# Mutating a minibinder against a bS18 N-acetyltransferase

The target was [ribosomal protein bS18]-alanine N-acetyltransferase from Actinomycetes.

Target sequence: MAQTIRVERMRSTDIDELLPIEQELFGAERWTAGMFRSELEQDHYYLVARDAAGVVLGYAGLAVMAPEEAWVNNLAVRRAAQRQGIGERLLTALLDEATRRGATRVLLEVAVDNAAAQQLYERHGFAAIAVRRGYYQPSNTDALVMARE

Starting binder sequence: EFFFGYFLRHFSEEEIMRIFNRFVRDLTGRDLERLERIVEEYGFDLDDAEDAARAYFEFMRRMRKAR

Predicted complex (target, then binder):
Amino acid sequence: MAQTIRVERMRSTDIDELLPIEQELFGAERWTAGMFRSELEQDHYYLVARDAAGVVLGYAGLAVMAPEEAWVNNLAVRRAAQRQGIGERLLTALLDEATRRGATRVLLEVAVDNAAAQQLYERHGFAAIAVRRGYYQPSNTDALVMARE
Amino acid sequence: EFFFGYFLRHFSEEEIMRIFNRFVRDLTGRDLERLERIVEEYGFDLDDAEDAARAYFEFMRRMRKAR
């Protein structure tokens, strides 16, 4: 257990620690502190993953927007910690919570050029249902809409 | 088509508007443009709590999500 990744509910005091990771991964398309704060104020389900030393390695969030429907709003793992199963741990925890909240359908958008994330989602039962052209700005990157039933 | 989540049913209209207005206050430049495009696309009335919540939800869907 001392060597395992711990996944915990995100607190407002965690937000400042996430901002460098957002900049590293997403640059101009990153979430701001205000966006994280707004999600927590709305009581959406946000998680942080930490190592044994308490360092944040990743985070993710889920919003249940309608009866039966939930959205993965963010899922991020710092570059140095990627490919260690952390993204899968976070995703699994979000899907479990979606079930607990009564959602029978989970959706997300992901950049069409993010093959690693798409493969993760496919392994967990997500399938592409639409493409949104120019969805992400300023990169002008298309988004793939994926759904899991 | 509209989206209602667990959150939207547990907060008063006043609380929804307070959260939304704080969120908008912090937006600048490209993020403001993004919100404006969403409002135009859907015809949202941002003085209405339900529309404000829907605008916020659509805005957050359009942020980059995974890495």
């Amino acid at each position: 257990m001392a060597q395992t990744i711990r996944v915990e509910r995100m607190r407002s005091t965690d937000i400042d620690e996430l901002l460098p990771i957002e900049q590293e991964l997403f640059g101009a398309e990153r979430w701001t502190a205000g966006m994280f704060r707004s999600e927590l104020e709305q009581d959406h389900y946000y998680l942080v993953a930490r190592d044994a030393a308490g360092v944040v390695l990743g985070y993710a969030g889920l919003a249940v927007m309608a009866p039966e429907e939930a959205w993965v709003n963010n899922l991020a793992v710092r570059r140095a910690a990627q490919r260690q199963g952390i993204g899968e741990r976070l995703l699994t925890a979000l899907l479990d919570e979606a079930t607990r909240r009564g959602a029978t359908r989970v959706l997300l958008e992901v950049a069409v050029d993010n093959a690693a994330a798409q493969q993760l989602y496919e392994r967990h039962g997500f399938a592409a249902i639409a493409v949104r052209r120019g969805y992400y700005q300023p990169s002008n990157t298309d988004a793939l809409v994926m759904a899991r039933e | 088509e509209f989206f209602f989540g667990y959150f939207l049913r547990h907060f008063s209209e006043e609380e929804i508007m307070r959260i939304f207005n704080r969120f908008v206050r912090d937006l600048t430049g490209r993020d403001l443009e993004r919100l404006e495009r969403i409002v135009e696309e859907y015809g949202f009335d941002l003085d209405d709590a339900e529309d404000a919540a829907r605008a916020y939800f659509e805005f957050m869907r359009r942020m980059r999500k995974a890495r």

All structures and changes in binding described here were computed, and none was measured.

## Phe23Tyr and Arg62Ile

Together, Phe23Tyr and Arg62Ile reduced predicted binding, leaving the starting design as the incumbent. Binder Phe23, in helix 2, had grazed target Met35 and Ser38, while Arg62, in helix 4, had lain against target Tyr135 and hydrogen-bonded to it through its own backbone. The variant could not be placed reliably, and neither mutation could be singled out.

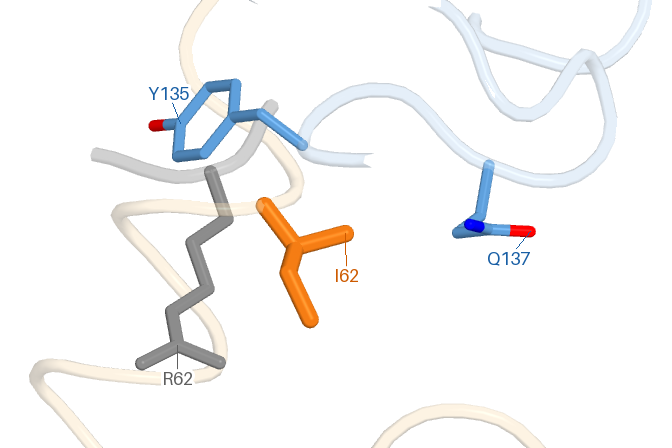
Arg62Ile beside target Tyr135 and Gln137, with the old side chain gray, the new one orange and target residues blue. Only one of the repeated predictions is pictured each time, with dashes for its possible hydrogen bonds; the text follows the consensus of the predictions, so the two can differ.

## Lys65Arg and Arg67Gln

Lys65Arg and Arg67Gln, in the binder's C-terminal tail, were predicted to strengthen binding and were kept. Lys65 had formed a salt bridge with target Glu109. Arg65 paired instead with target Glu22 and packed against Phe26, Trp31 and Tyr136, aromatic residues that suit a flat, cationic guanidinium group. Gln67 preserved contact with target Leu25, Phe26 and Leu75 while removing a positive charge near Arg79. Either change could have supplied the gain.

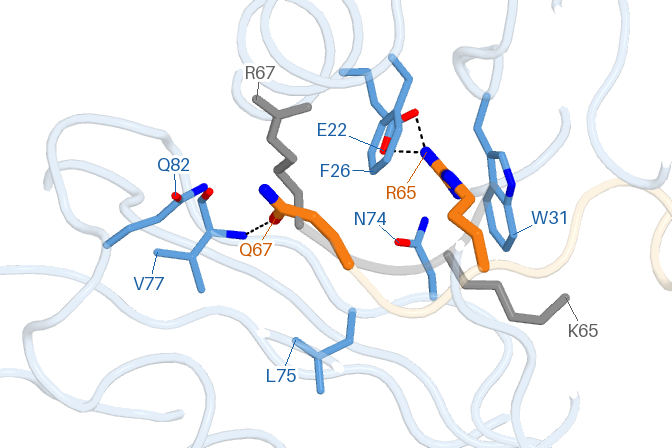
Lys65Arg and Arg67Gln with target Glu22, Phe26, Trp31 and Leu75.

## Arg62Ala

Arg62Ala was predicted to be deleterious and was dropped. The incumbent's Arg62 only brushed target Tyr135, yet the alanine variant had no dependable binding mode. So slight a contact did not explain the loss.

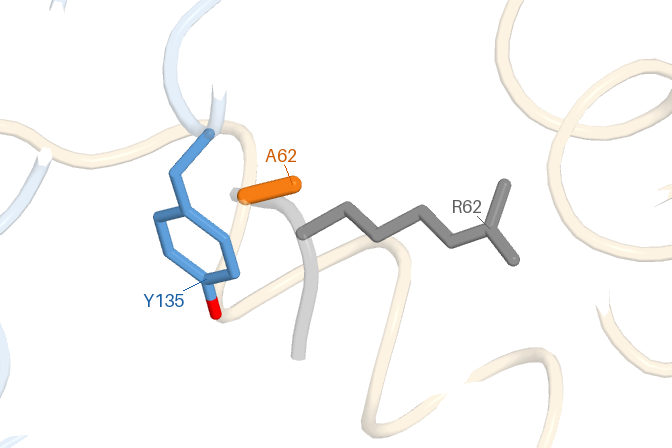
Arg62Ala next to target Tyr135.

## Phe7Ser and Arg64Ala

The variant carrying Phe7Ser and Arg64Ala was predicted to bind far worse. Binder Phe7, in helix 1, had rested on target Gln42. In the tail, Arg64 had packed against target Trp71 and Asn73 and formed a salt bridge with Glu109. The small replacements probably could not maintain these contacts, although the new complex was too uncertain to show this.

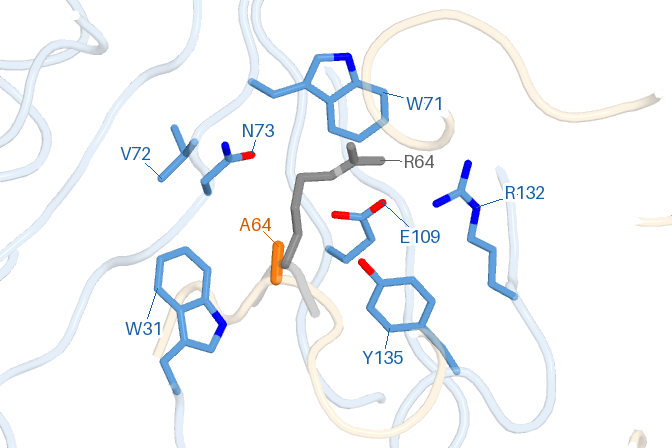
Arg64Ala among target Trp71, Asn73, Glu109 and Tyr135.

## Arg25Glu and Arg62Glu

Predicted binding improved greatly with Arg25Glu and Arg62Glu, and this variant became the incumbent. Binder position 25, in helix 2, had no persistent target contact before or after, and position 62 still only skimmed target Tyr135. Direct contacts therefore offered little explanation. The two charge reversals may have improved the binder's overall electrostatics, but their contributions were not separated.

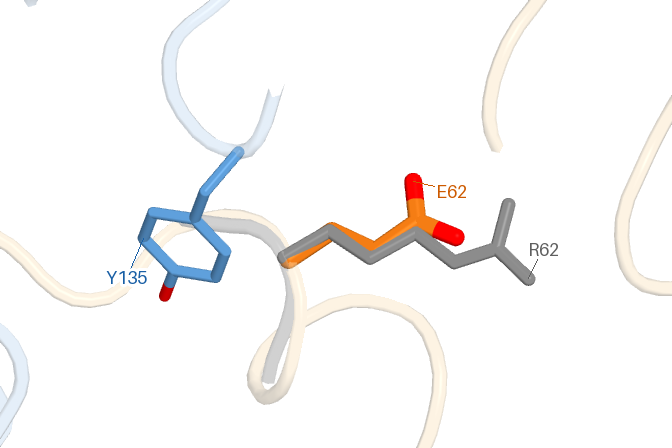
Arg62Glu next to target Tyr135.

## Arg22Lys and Ala66Phe

Arg22Lys with Ala66Phe was predicted to weaken binding severely. Binder Arg22 had formed a salt bridge with target Glu41, and Ala66 had fitted against target Leu108 and Tyr121. No trustworthy arrangement emerged for the variant. Because lysine conserves the charge, crowding by the phenyl ring seemed the likelier cause.

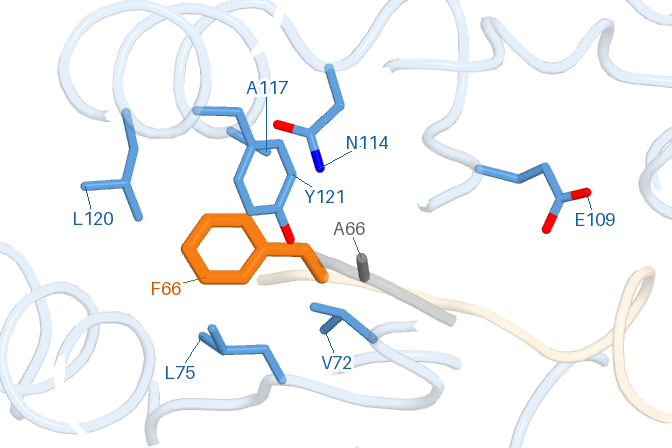
Ala66Phe among target Leu75, Glu109, Ala117 and Tyr121.

## Arg22Thr

Arg22Thr, in helix 2, was predicted to be beneficial and was carried forward. The arginine's salt bridge with target Glu41 had come with a nearby like charge, target Arg37. Threonine hydrogen-bonded to Glu41 and packed against it, Arg37 and Ser38. A short, neutral hydroxyl side chain apparently suited this patch of mixed charge, engaging the acid without repelling the base.

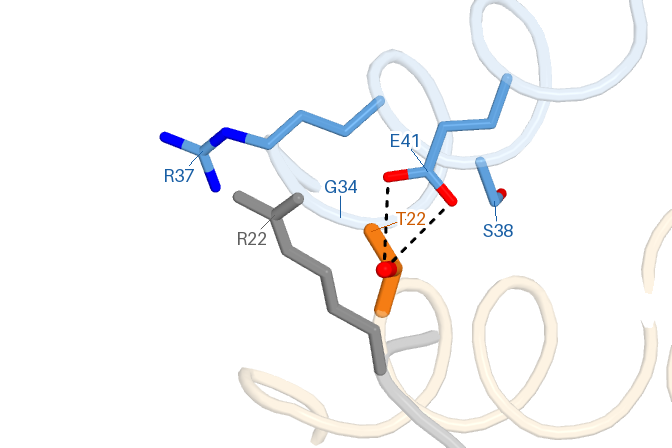
Arg22Thr facing target Gly34, Arg37, Ser38 and Glu41.

## Asp31Tyr and Gln67Arg

Combining Asp31Tyr with Gln67Arg sharply reduced predicted binding. Binder Asp31, in helix 3, gave up a salt bridge with target Arg30, although the tyrosine found backbone hydrogen bonds and packed against target Thr32 and Met35. Arg67 again brought a positive charge close to target Arg79. Poorer charge matching at either site may have outweighed the new contacts.

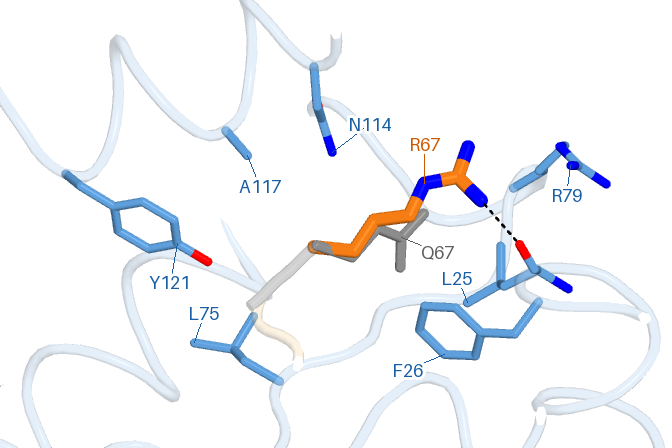
Gln67Arg with target Leu25, Phe26, Leu75 and Arg79.

## Asp26Leu and Leu27Trp

Asp26Leu and Leu27Trp, in the loop after helix 2, were predicted to be strongly deleterious. Binder Asp26 had hydrogen-bonded to target Thr32 and the backbone of Ala33 and Gly34, at the start of a helix, where exposed amides typically welcome a carboxylate. Leu26 lay against target Ser38 and Glu41 instead, and Trp27 made only glancing contacts. Binder Phe7 and Phe11 also left target Gln42, suggesting a wider displacement.

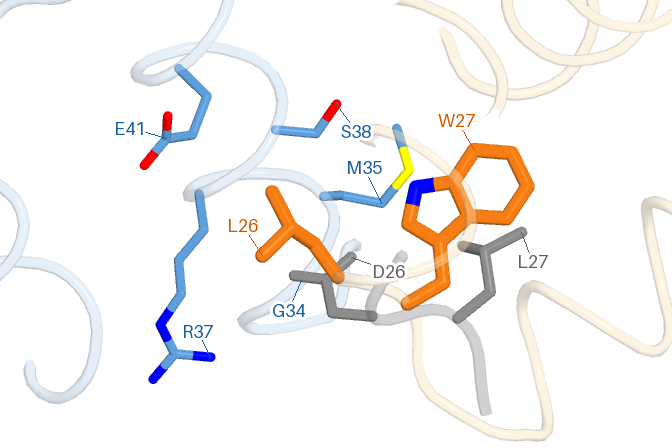
Asp26Leu and Leu27Trp near target Gly34, Met35, Ser38 and Glu41, with the old binder laid onto the new pose.

## Phe11Leu and Ala66Arg

With Phe11Leu and Ala66Arg, the binder was predicted to bind much worse. Leu11, in the loop after helix 1, lost the phenylalanine's contact with target Gln42. Arg66 touched target Val110 but forfeited alanine's packing against Leu108 and Tyr121 and its backbone pairing with Glu109. The long side chain plausibly did not fit there, though either mutation could have contributed.

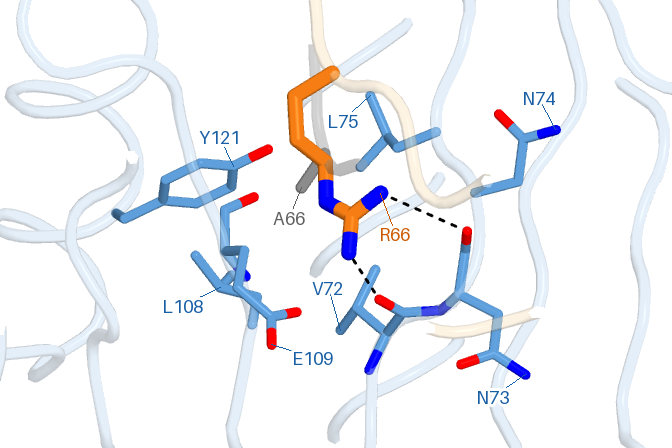
Ala66Arg among target Leu75, Leu108, Glu109 and Tyr121.

## Glu1Ser

Glu1Ser left predicted binding essentially unchanged and was not adopted. Neither residue at the binder's N-terminus made lasting contact with the target.

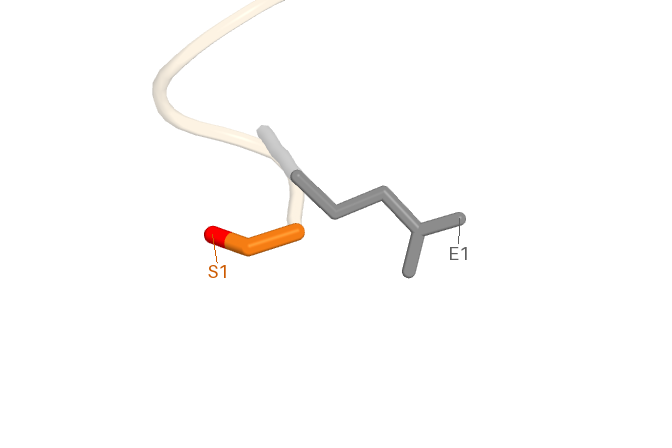
Glu1Ser, with no target residue near enough to draw.

## Tyr6Arg and Asp26Tyr

Predicted binding was greatly reduced by Tyr6Arg and Asp26Tyr. Binder Tyr6, in helix 1, had packed against target Met65, and Asp26 had engaged target Thr32, Ala33 and Gly34. The variant's placement was uncertain, but losing either the ring beside methionine or the carboxylate at the helix end could have been costly.

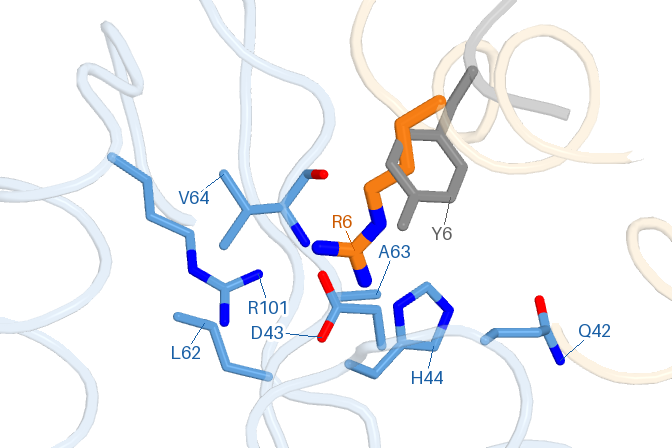
Tyr6Arg near target Gln42, His44 and Val64, with the variant laid onto the incumbent's pose.

## Ile19Phe and Asp26Glu

Ile19Phe and Asp26Glu were predicted to weaken binding markedly, and no reliable complex was obtained. Binder Ile19, in helix 2, had sat against target Ser38 and Gln42, where phenylalanine may have been too bulky. Glu26 kept the charge, but its extra methylene may have misaligned the hydrogen bonds that aspartate had made.

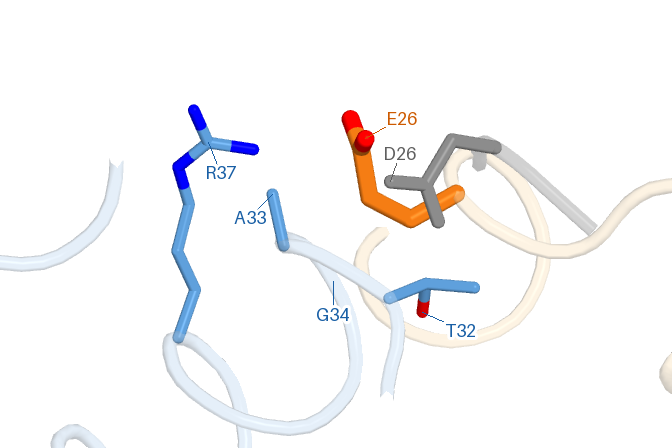
Asp26Glu near target Thr32, Ala33 and Gly34, with the variant superimposed on the incumbent's pose.

## Phe2Leu and Asp26Ile

The pair Phe2Leu and Asp26Ile was predicted to be highly deleterious. Binder Phe2, in helix 1, had leaned on target Glu68 and Glu69. The new geometry remained unresolved, but an isoleucine side chain could not have reproduced the hydrogen bonds of binder Asp26, a plausible source of the loss.

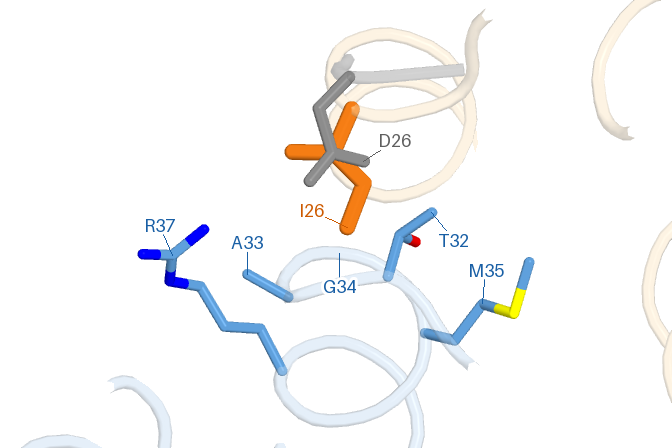
Asp26Ile near target Thr32, Ala33 and Gly34, with the variant overlaid on the incumbent's pose.

## Arg64Glu

On its own, Arg64Glu reduced predicted binding drastically. Binder Arg64 had paired with target Glu109 and lain against Trp71 and Asn73. Although the variant could not be positioned with confidence, setting an acid opposite Glu109 presumably cost more than was gained by relieving repulsion from target Arg132.

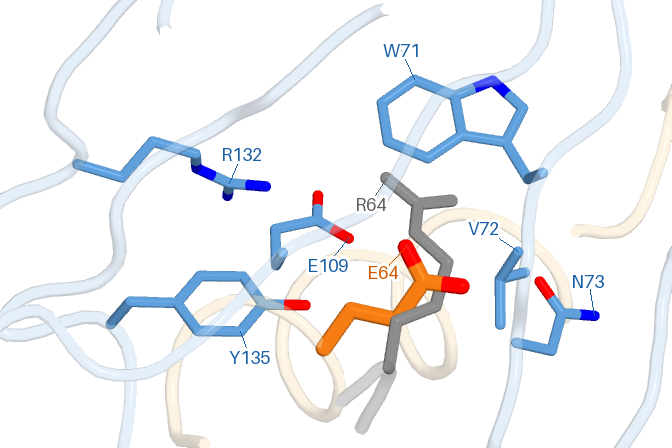
Arg64Glu near target Trp71, Glu109 and Arg132, with the variant laid onto the incumbent's pose.

## Phe2Asn

Phe2Asn was predicted to be neutral, so the incumbent stood. The binder lost its packing against target Glu68 and Glu69, which thus appeared dispensable. By inference, Asp26Ile was the more damaging partner of Phe2Leu.

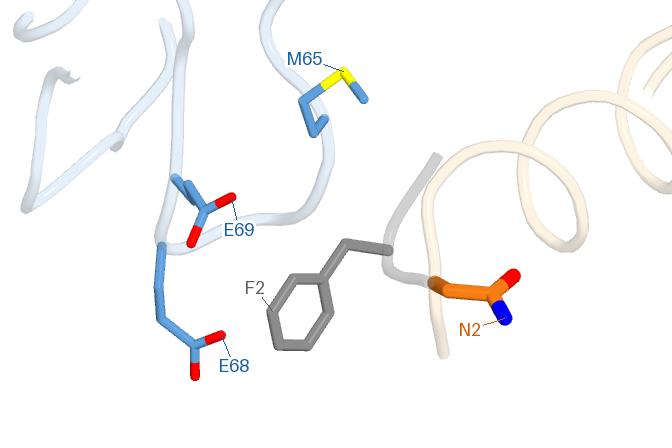
Phe2Asn with target Met65, Glu68 and Glu69.

## Arg9Lys and Arg65Leu

A variant with Arg9Lys and Arg65Leu was predicted to bind far worse and had no well-defined placement. Binder Arg9, in helix 1, had lacked a stable target contact, whereas Arg65 had held the salt bridge to target Glu22 and packed among aromatic rings. Suspicion therefore fell mainly on the leucine, which could offer packing but no charge.

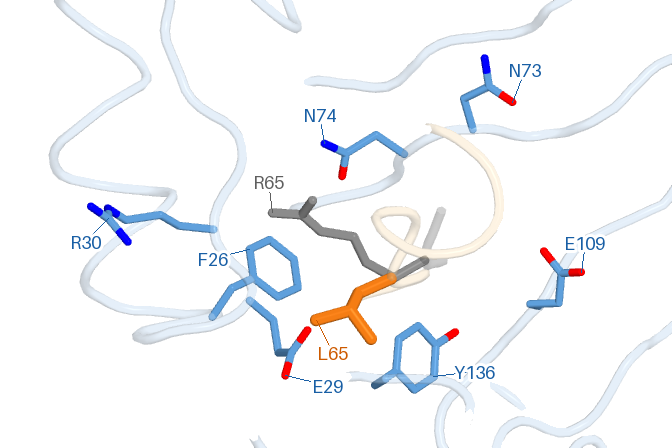
Arg65Leu among target Phe26, Asn73, Asn74 and Tyr136.

## Phe7Met and Val24Leu

Phe7Met and Val24Leu improved predicted binding, and both entered the incumbent. Met7 rested on target Gln42 as phenylalanine had, while position 24, in helix 2, still made no regular target contact. Elsewhere, binder Tyr6 reached target His44, and binder Arg9 and Phe57 gained contacts with target Met65, as binder Phe2 and Phe3 lost contacts. Helix 1 may have settled differently in response to either mutation.

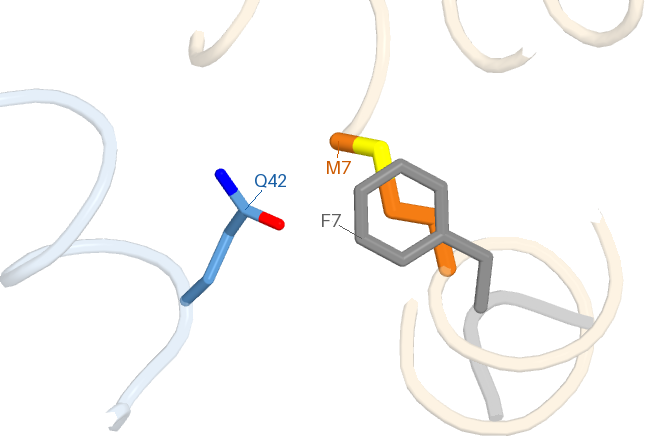
Phe7Met beside target Gln42.

## Arg65Asp

Arg65Asp was predicted to weaken binding greatly and was rejected. Besides its salt bridge with target Glu22 and its aromatic packing, binder Arg65 had hydrogen-bonded to target Asn74 and the backbone of Glu29. The variant gave no credible complex, probably because aspartate was too short and carried the same charge as the nearby glutamates.

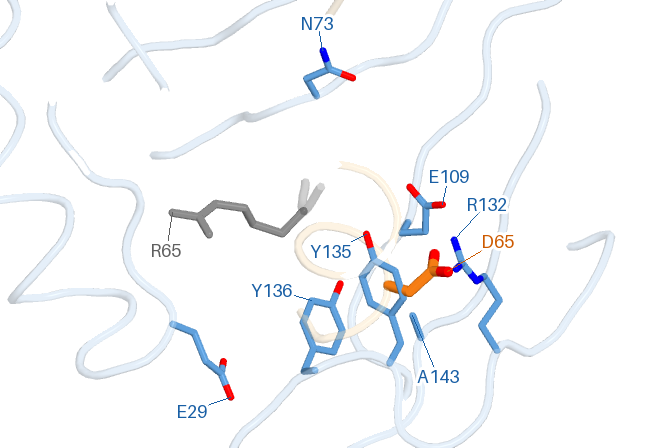
Arg65Asp near target Glu29, Asn73, Glu109 and Tyr136, with the variant laid onto the incumbent's pose.

## The final design and what the predictions favored

The best design carried Phe7Met, Arg22Thr, Val24Leu, Arg25Glu, Arg62Glu, Lys65Arg and Arg67Gln, and was predicted to bind far better than the starting design, with a confidently modelled interface.

Final binder sequence: EFFFGYMLRHFSEEEIMRIFNTFLEDLTGRDLERLERIVEEYGFDLDDAEDAARAYFEFMREMRRAQ

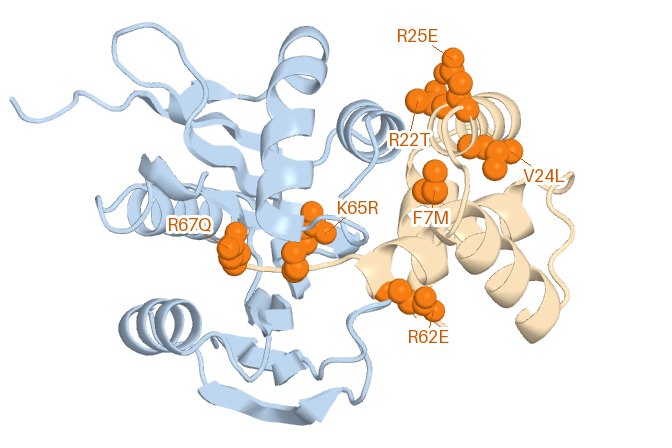
The final complex, with the target pale blue, the binder pale orange and side chains that differ from the start as orange spheres.

The predictions favored a binder tail that paired its backbone with target Asn73, Leu75 and Glu109. Arginines at binder positions 64 and 65 each combined a salt bridge with aromatic packing. Small Ala66 and neutral Gln67 also appeared preferable, though only paired mutations tested them.

Along the target helix from Ala33 to Gln42, the models favored threonine at binder position 22 and, again from paired mutations, aspartate at 26. Binder Met7, Phe11 and Ile19 supplied packing around target Gln42, and binder Asp31 paired with target Arg30. In helix 4, Tyr56, Phe59, Met60 and Met63 covered target Trp31, Met35 and Glu39 but were never varied. Glutamates at binder positions 25 and 62 were favored jointly despite scant contact, while positions 1 and 2 tolerated polar replacements.

The predictions argued against acids at binder positions 64 and 65 and alanine at 62, and, less directly, against bulk at 66, positive charge at 67 and replacing Asp26.